# Substitutions in a minibinder against a DUF569 domain-containing protein

The target is a DUF569 domain-containing protein from Prunus yedoensis var. nudiflora, and the binder is a 73-residue minibinder. Nothing here is measured experimentally: all structures and effects on binding are computational predictions.

Target sequence: MEFLRQAKVVRFRSHHNKYLLAADDEVSVWQHRDGTVKNARWTVELISQNSNTLRLKSCFGKYLTALSTPCLLGIKSKKVLQTLPRTLDSIVEWEPVSVTKGYKVKLKTANGQYLRASGCSLPPWKDSISHDNPNWRKPGSPMEIDLTSPKQNSPSDKEKN

Starting design: NLDPNMSPKQRKDRLQDMEEDREAFEEYEEQYHEAAEELREQIRNGQSAEQKLRLLQAQRAQVRQYYIDFMNQ

Folding the sequences together gives this model.
């Protein structure tokens, strides 16, 4: 938790060894094994210094968003996308809830649901990211936080190159 | 279908993945039946839900076909 307060760029790795990924369509969010791409990097924005609630901004400048739209017709699980709303409200706000190990969190929505990374191979669920109510069958997915770029000599002026 | 040359760990991981897919499909079927019954109740009460039910049934047919095709590989 404390390292998330440093306004850092992070990656989130599921227990399926896949990274939370902002797709190149600038709308979709998935999980993917290649964490070296910029699409797996999320900029952490704190809502306030005293809040445990944050926004997660993709490499496209859009925010991880918990939508109320079901993933499939009639199904309780809901879509997670990247969006850029005119007013940043609760659907782009996430509470990281620590699990037993220090670098793992569950990402909680404003309405008390949790982000879930599917372990399925079937096409409707393969690589999907959603949010849903926690229960004994489907607790929220633990995500390991990986710091992609702690500030070292962020060089003065790189450049380029 | 399992490759006979798999290591014991590879075999265990593959069986776990197959069980996760089965559980996801069973959960989908459960929620489908609940959603379909809600729409049928609306139709019985005179509400316009016939098109939604047809869309839900068409989706279910597609999801079942994905599952059948996947489990036969």
């Amino acid at each position: 938790m404390e390292f998330l307060r440093q306004a850092k760029v992070v990656r989130f790795r599921s227990h399926h060894n896949k990274y939370l990924l902002a797709a190149d369509d600038e709308v979709s969010v998935w999980q993917h094994r290649d964490g070296t791409v910029k699409n797996a990097r999320w900029t952490v924005e704190l809502i306030s210094q005293n809040s445990n609630t944050l926004r997660l901004k993709s490499c496209f400048g859009k925010y991880l968003t918990a939508l109320s739209t079901p993933c499939l017709l009639g199904i309780k699980s809901k879509k997670v996308l990247q969006t850029l709303p005119r007013t940043l409200d609760s659907i782009v706000e996430w509470e990281p809830v620590s699990v037993t190990k220090g670098y793992k969190v569950k990402l909680k929505t404003a309405n008390g649901q949790y982000l879930r990374a599917s372990g399925c191979s079937l096409p409707p669920w393969k690589d999907s990211i959603s949010h849903d109510n926690p229960n004994w069958r489907k607790p929220g997915s633990p995500m390991e936080i990986d710091l992609t770029s702690p500030k070292q000599n962020s060089p003065s002026d790189k450049e380029k190159n | 279908n399992l490759d006979p040359n798999m290591s014991p760990k590879q075999r265990k991981d593959r069986l776990q993945d197959m069980e996760e897919d089965r559980e996801a499909f069973e959960e989908y079927e459960e929620q489908y039946h609940e959603a379909a019954e809600e729409l049928r109740e609306q139709i019985r009460n005179g509400q316009s839900a016939e098109q939604k039910l047809r869309l839900l049934q068409a989706q279910r047919a597609q999801v079942r076909q994905y599952y059948i095709d996947f489990m036969n590989q």

The binder lays two helices against a surface made mostly of target loops. One target stretch, Leu72 to Lys76, meets Tyr28, Gln31 and Ala35 from the binder's first helix and Leu56 and Gln59 from its second. Another, Gly119 to Trp125, meets binder Glu20, Asp21, Ala24 and Tyr28, along with Tyr66, Tyr67 and Phe70 from the second helix. Binder Glu27 and Glu30 form salt bridges with target Lys138 and Arg137, respectively.

Each mutant carries one substitution in the binder and is compared with the reference, the best design so far. The starting design is the first reference.

## 1. Tyr28Ser

Versus the reference, Tyr28Ser is predicted to bind worse. Tyr28, on the first helix, spans both target stretches by packing against Leu72, Ile75 and Trp125. The small, polar serine reaches only Trp125.

Binder Tyr32 picks up target Ile75, but binder Ala35 leaves target Gly74 and binder Asp21 loses its hydrogen bond to the backbone of target Leu122. Serine probably leaves too much of this hydrophobic patch uncovered. The reference keeps Tyr28.

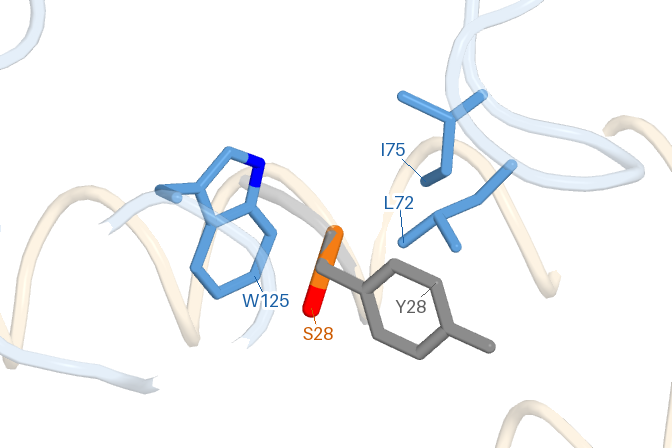
Tyr28Ser, with the old side chain in gray, the new one in orange, and target Leu72, Ile75 and Trp125 in blue. Dashes in these pictures mark polar contacts in a single prediction; the discussion ignores those that don't recur across predictions.

## 2. Leu56Lys

Once Leu56Lys is made, the predicted interaction with the target is severely undermined. Leu56, on the second helix, rests against target Leu73 in a simple hydrophobic pairing. The mutant has no reliable binding pose, so its contacts cannot be read. A plausible cause is the cost of bringing a charged group against a nonpolar side chain. Leu56 stays.

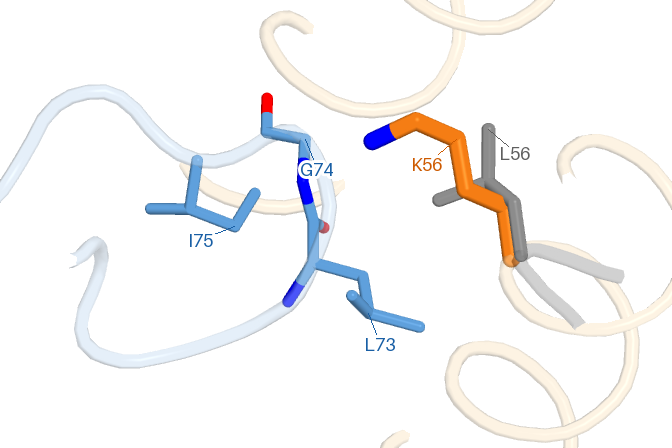
Leu56Lys overlaid on the earlier design's pose, beside target Leu73, Gly74 and Ile75.

## 3. Tyr28Leu

In the Tyr28Leu mutant, the binder's modelled hold on the target is far weaker. Leucine is hydrophobic, but it is shorter than tyrosine and branched where the ring is flat. No dependable pose emerges to replace the tyrosine's packing with target Leu72, Ile75 and Trp125.

This suggests that hydrophobicity alone is not enough here, although the contacts cannot say why leucine fares worse than serine. The substitution is dropped.

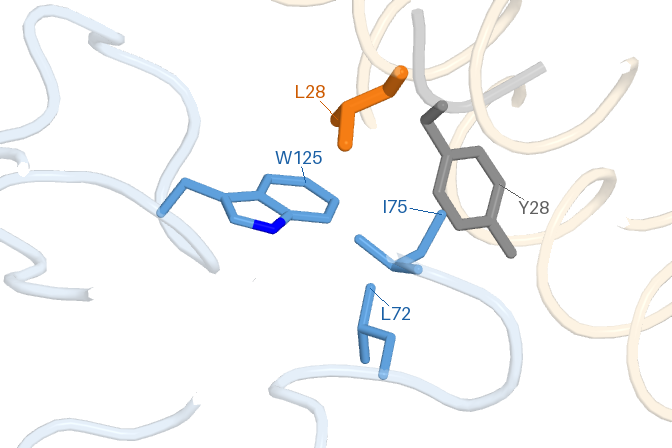
Tyr28Leu with target Leu72, Ile75 and Trp125.

## 4. Asp21Asn

Asp21Asn is predicted to be favorable for binding. On the first helix, Asp21 lies against target Cys120, Ser121 and Leu122 and hydrogen-bonds to the backbone of the last two. Asparagine keeps the packing with Cys120 and Leu122 and the bond to the Ser121 backbone, and it trades the Leu122 backbone bond for one to the Ser121 side chain. Nearby, binder Ala24 gains contact with target Cys120, while binder Phe70 loses target Ser121.

The two side chains are nearly the same size, so the gain may come from removing a charge pressed against an uncharged stretch of loop. Asp21Asn is carried forward as the new reference.

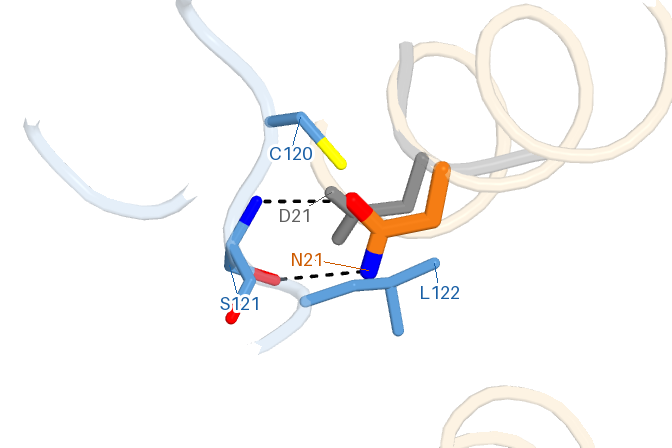
Asp21Asn with target Cys120, Ser121 and Leu122.

## 5. Glu27Asn

Glu27Asn is flagged as making little predicted difference to affinity. In the reference, Glu27 on the first helix forms a salt bridge with target Lys138 but also sits near the like-charged target Asp132. Asparagine makes no lasting contact with the target. The lost attraction and the relieved repulsion may cancel, or both may be weak. Glu27 is retained.

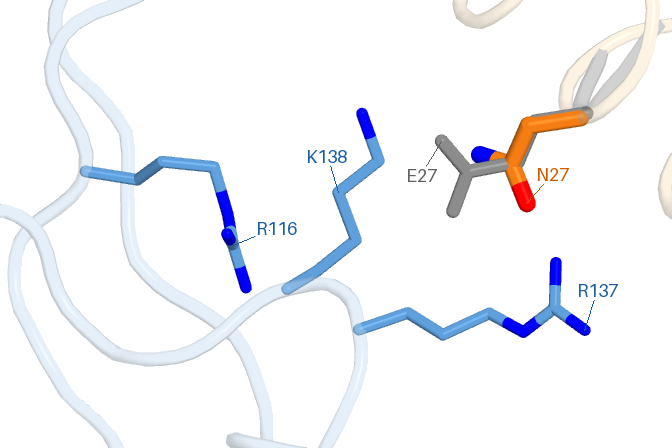
Glu27Asn with target Arg116, Arg137 and Lys138.

## 6. Gln31Glu

Relative to the reference, Gln31Glu is expected to bind about the same. Gln31, on the first helix, packs against target Ile75 and Lys76 and hydrogen-bonds to the Lys76 backbone. Glutamate has nearly the same shape and keeps these interactions, while bringing its negative charge near target Asp132. Shape and the backbone bond seem to matter more here than charge. The reference is unchanged.

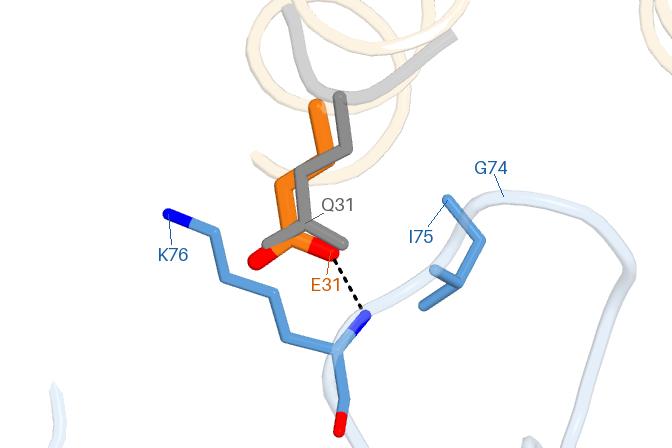
Gln31Glu with target Gly74, Ile75 and Lys76.

## 7. Gln59Phe

Versus the reference, Gln59Phe is predicted to bind far worse. Gln59, on the second helix, lies along target Leu72 and Leu73 and hydrogen-bonds to the Leu73 backbone. The mutant cannot be placed on the target with confidence.

Although the neighboring leucines are nonpolar, their backbone still offers polar groups. A phenyl ring cannot hydrogen-bond to them as the amide does, and it may also be too bulky. Gln59 stays.

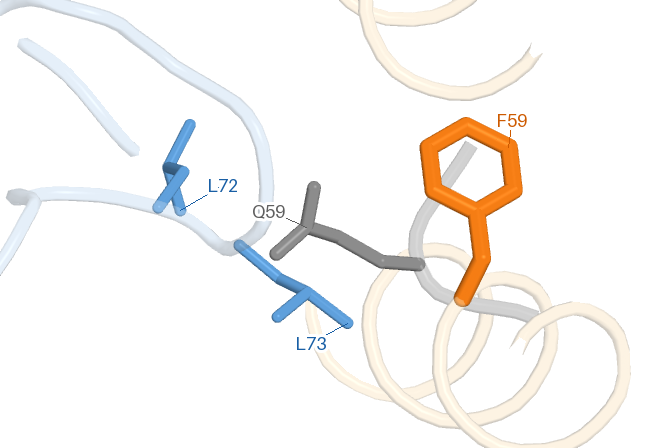
Gln59Phe overlaid on the earlier design's pose, beside target Leu72 and Leu73.

## 8. Ala24Gln

Once Ala24Gln is made, the modelled interaction with the target is strengthened. Ala24, on the first helix, touches target Cys120 and Trp125. Glutamine keeps that packing and extends to form a hydrogen bond with target Lys138.

The site appears to have room for a longer, neutral side chain, whose methylene groups can lie against the target while its amide reaches a polar partner. How much the hydrogen bond itself contributes is uncertain. The reference now carries both Asp21Asn and Ala24Gln.

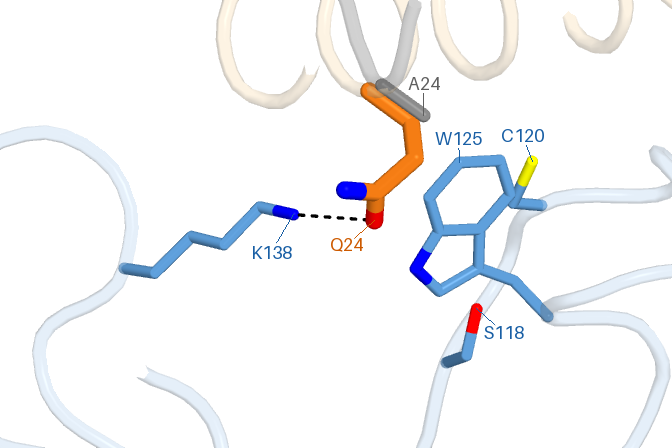
Ala24Gln with target Ser118, Cys120, Trp125 and Lys138.

## 9. Tyr28Met

In the Tyr28Met mutant, the binder's predicted hold on the target is weaker. Methionine keeps the tyrosine's contacts with target Ile75 and Trp125 but misses Leu72. Binder Tyr32 again comes into contact with target Ile75, without making up the difference.

With serine, leucine and methionine all falling short, the likely requirement is a broad ring that covers the whole patch. Tyr28 remains in the reference.

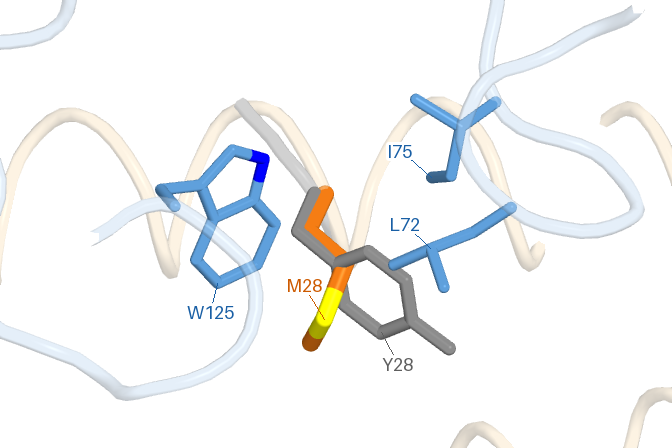
Tyr28Met with target Leu72, Ile75 and Trp125.

## 10. Asn21Met

Asn21Met is computed to be roughly neutral for binding. In the current reference, Asn21 hydrogen-bonds to the backbone and side chain of target Ser121 and packs against target Leu122. Methionine gives up the hydrogen bonds and lies along target Cys120, Ser121 and Leu122, while binder Phe70 gains contact with target Pro123.

Packing by a flexible, uncharged side chain can apparently stand in for the polar interactions. With no clear gain, Asn21 is kept.

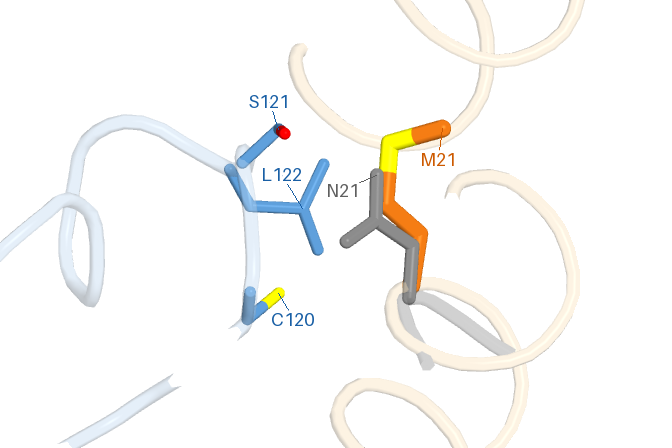
Asn21Met with target Cys120, Ser121 and Leu122.

## 11. Asn21Gln

Asn21Gln is flagged for a predicted loss of affinity. Glutamine preserves the hydrogen bonds to target Ser121 and packs against Cys120 and Ser121, but it no longer touches Leu122. Binder Glu27 also loses the salt bridge it makes with target Arg116 in this reference.

Hydrogen bonding to Ser121 thus seems insufficient on its own, and the extra methylene may spoil the fit against Leu122. The substitution is not adopted.

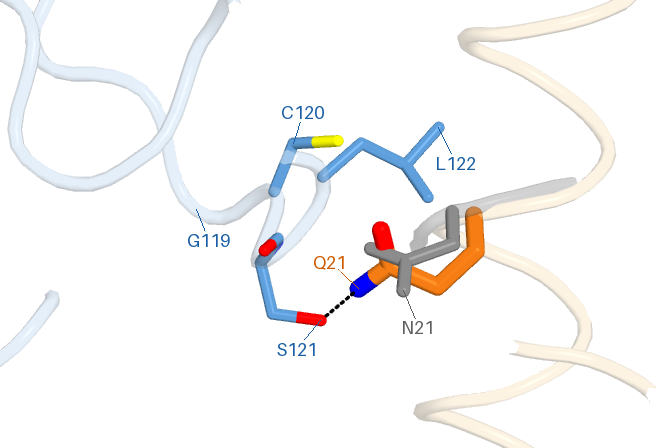
Asn21Gln with target Gly119, Cys120, Ser121 and Leu122.

## 12. Gln24Asp

Relative to the reference, Gln24Asp is expected to bind worse. Aspartate still packs against target Cys120 and Trp125, and it replaces the glutamine's hydrogen bond to target Lys138 with a salt bridge. Binder Glu27 loses its pairing with target Arg116.

The contacts alone do not explain the decline. One possibility is that a short side chain holds its charge too close to the nonpolar surface, where shedding water costs more than the salt bridge returns. Gln24 stays.

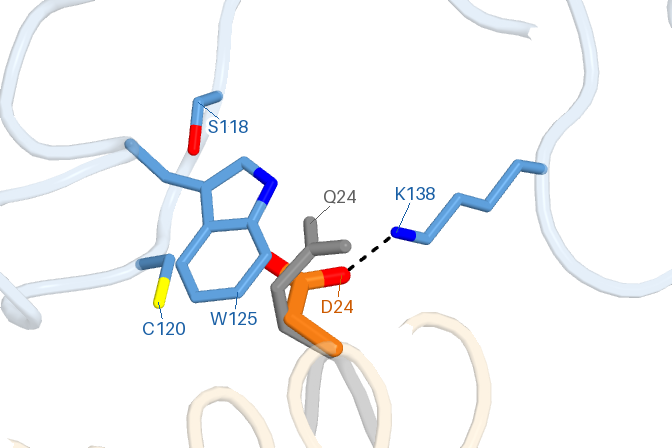
Gln24Asp with target Ser118, Cys120, Trp125 and Lys138.

## 13. Asn21Pro

Versus the reference, Asn21Pro is predicted to bind worse. Proline touches only target Cys120, giving up the hydrogen bonds to Ser121 and the packing against Leu122. Binder Phe70 regains target Ser121, but the salt bridges from binder Glu27 to target Arg116 and from binder Glu34 to target Lys76 disappear.

Proline lacks a backbone NH and tends to distort helices, which could account for changes this far along the first helix. Asn21 is retained.

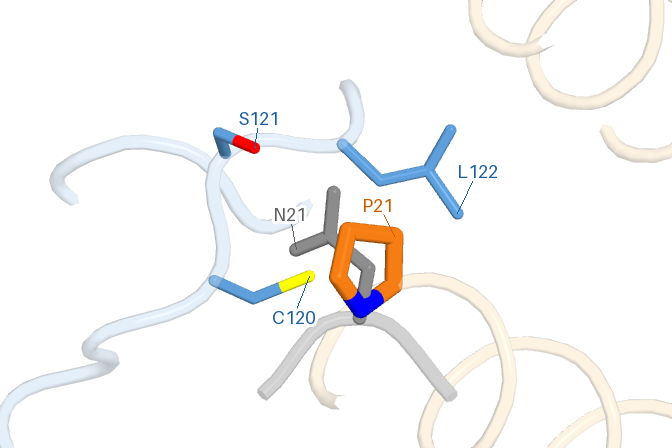
Asn21Pro with target Cys120, Ser121 and Leu122.

## 14. Glu27Arg

Once Glu27Arg is made, the predicted interaction stays about as strong as in the reference. Glu27 forms salt bridges with target Arg116 and Lys138. Arginine loses these and lies against target Arg137 despite their like charges, and binder Gln24 loses its hydrogen bond to target Lys138.

Acidic, neutral and basic residues all perform similarly at position 27, which suggests that its ion pairs add little. The result also cautions against crediting the benefit of Gln24 to its hydrogen bond alone. The reference keeps Glu27.

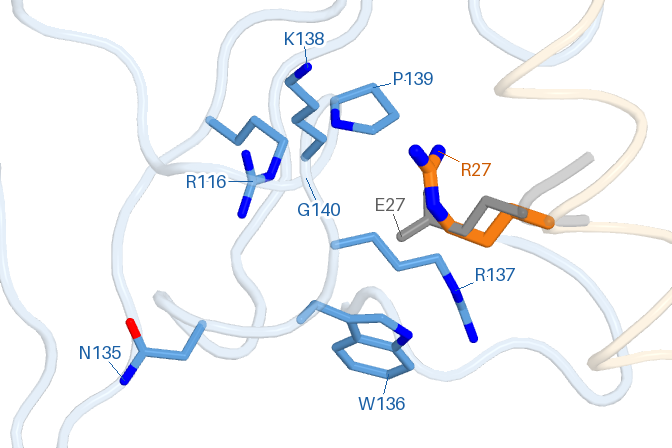
Glu27Arg with target Arg116 and the stretch from Asn135 to Gly140.

## 15. Glu26Phe

In the Glu26Phe mutant, the binder's modelled hold on the target is essentially unchanged. Neither glutamate nor phenylalanine at this first-helix position makes a persistent contact with the target, so the ring presumably has nothing to bury against. Binder Glu27 loses its salt bridge with target Arg116 at no evident cost, making that loss a doubtful explanation for the declines in other mutants. Glu26 stays.

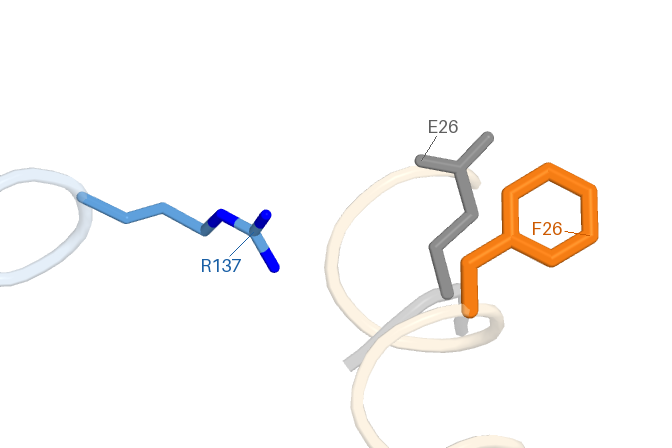
Glu26Phe with target Arg137.

## 16. Asn21Phe

Asn21Phe is predicted to be strongly unfavorable for binding. Phenylalanine packs against target Cys120, Leu122 and Trp125 but abandons Ser121, the asparagine's hydrogen-bonding partner. Binder Val63 gains target Pro124, whereas binder Gln24 loses target Cys120 and binder Tyr67 loses target Leu122.

Since methionine is tolerated here, nonpolar character is unlikely to be the problem. More probably, the rigid ring crowds the loop and disturbs its neighbors' packing. The substitution is dropped.

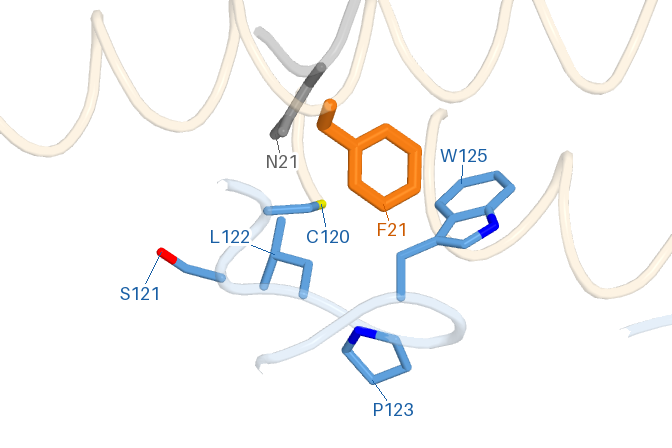
Asn21Phe with target Cys120, Ser121, Leu122, Pro123 and Trp125.

## The final design

The best design overall is the reference set by mutant 8, carrying Asp21Asn and Ala24Gln. It is predicted to bind far better than the starting design, and its interface is modelled with confidence.

Final sequence: NLDPNMSPKQRKDRLQDMEENREQFEEYEEQYHEAAEELREQIRNGQSAEQKLRLLQAQRAQVRQYYIDFMNQ

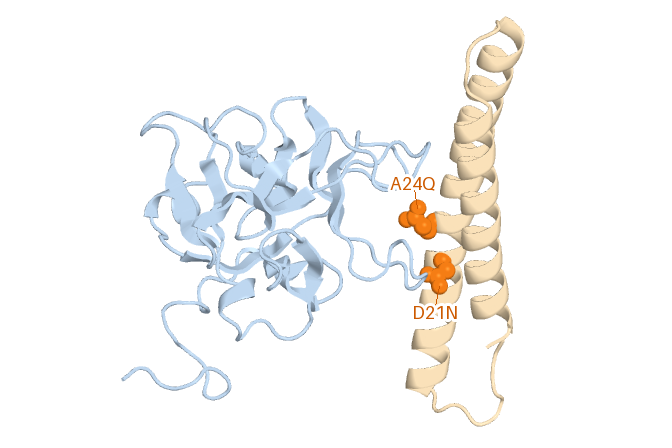
The whole final complex, with the target in pale blue, the binder in pale orange, and the side chains that differ from the start as orange spheres.

## What this target wants from a binder

Around target Leu72, Leu73 and Ile75, the predictions favor closely fitted packing backed by hydrogen bonds to the loop backbone. Binder position 28 prefers tyrosine, which reaches across to target Trp125, over serine, leucine or methionine. Position 56 prefers leucine to lysine, and position 59 prefers a hydrogen-bonding glutamine to phenylalanine. Position 31 accepts glutamine or glutamate, both of which bond to the backbone of target Lys76.

Along target Cys120 to Trp125, the predictions favor uncharged side chains of the appropriate size. At binder position 21, asparagine and methionine do best, and each engages both Ser121 and Leu122 of the target. At position 24, glutamine does better than alanine or aspartate. Binder Val63, Tyr66, Tyr67 and Phe70 also cover this loop in the final model, though none is tested by substitution.

The modelled outcomes argue against aspartate at position 21 or 24, and against glutamine, proline and especially phenylalanine at 21. Changing the charge at 27 or adding a ring at 26 makes little predicted difference, so the fit against the two target loops appears to matter more than the surrounding salt bridges.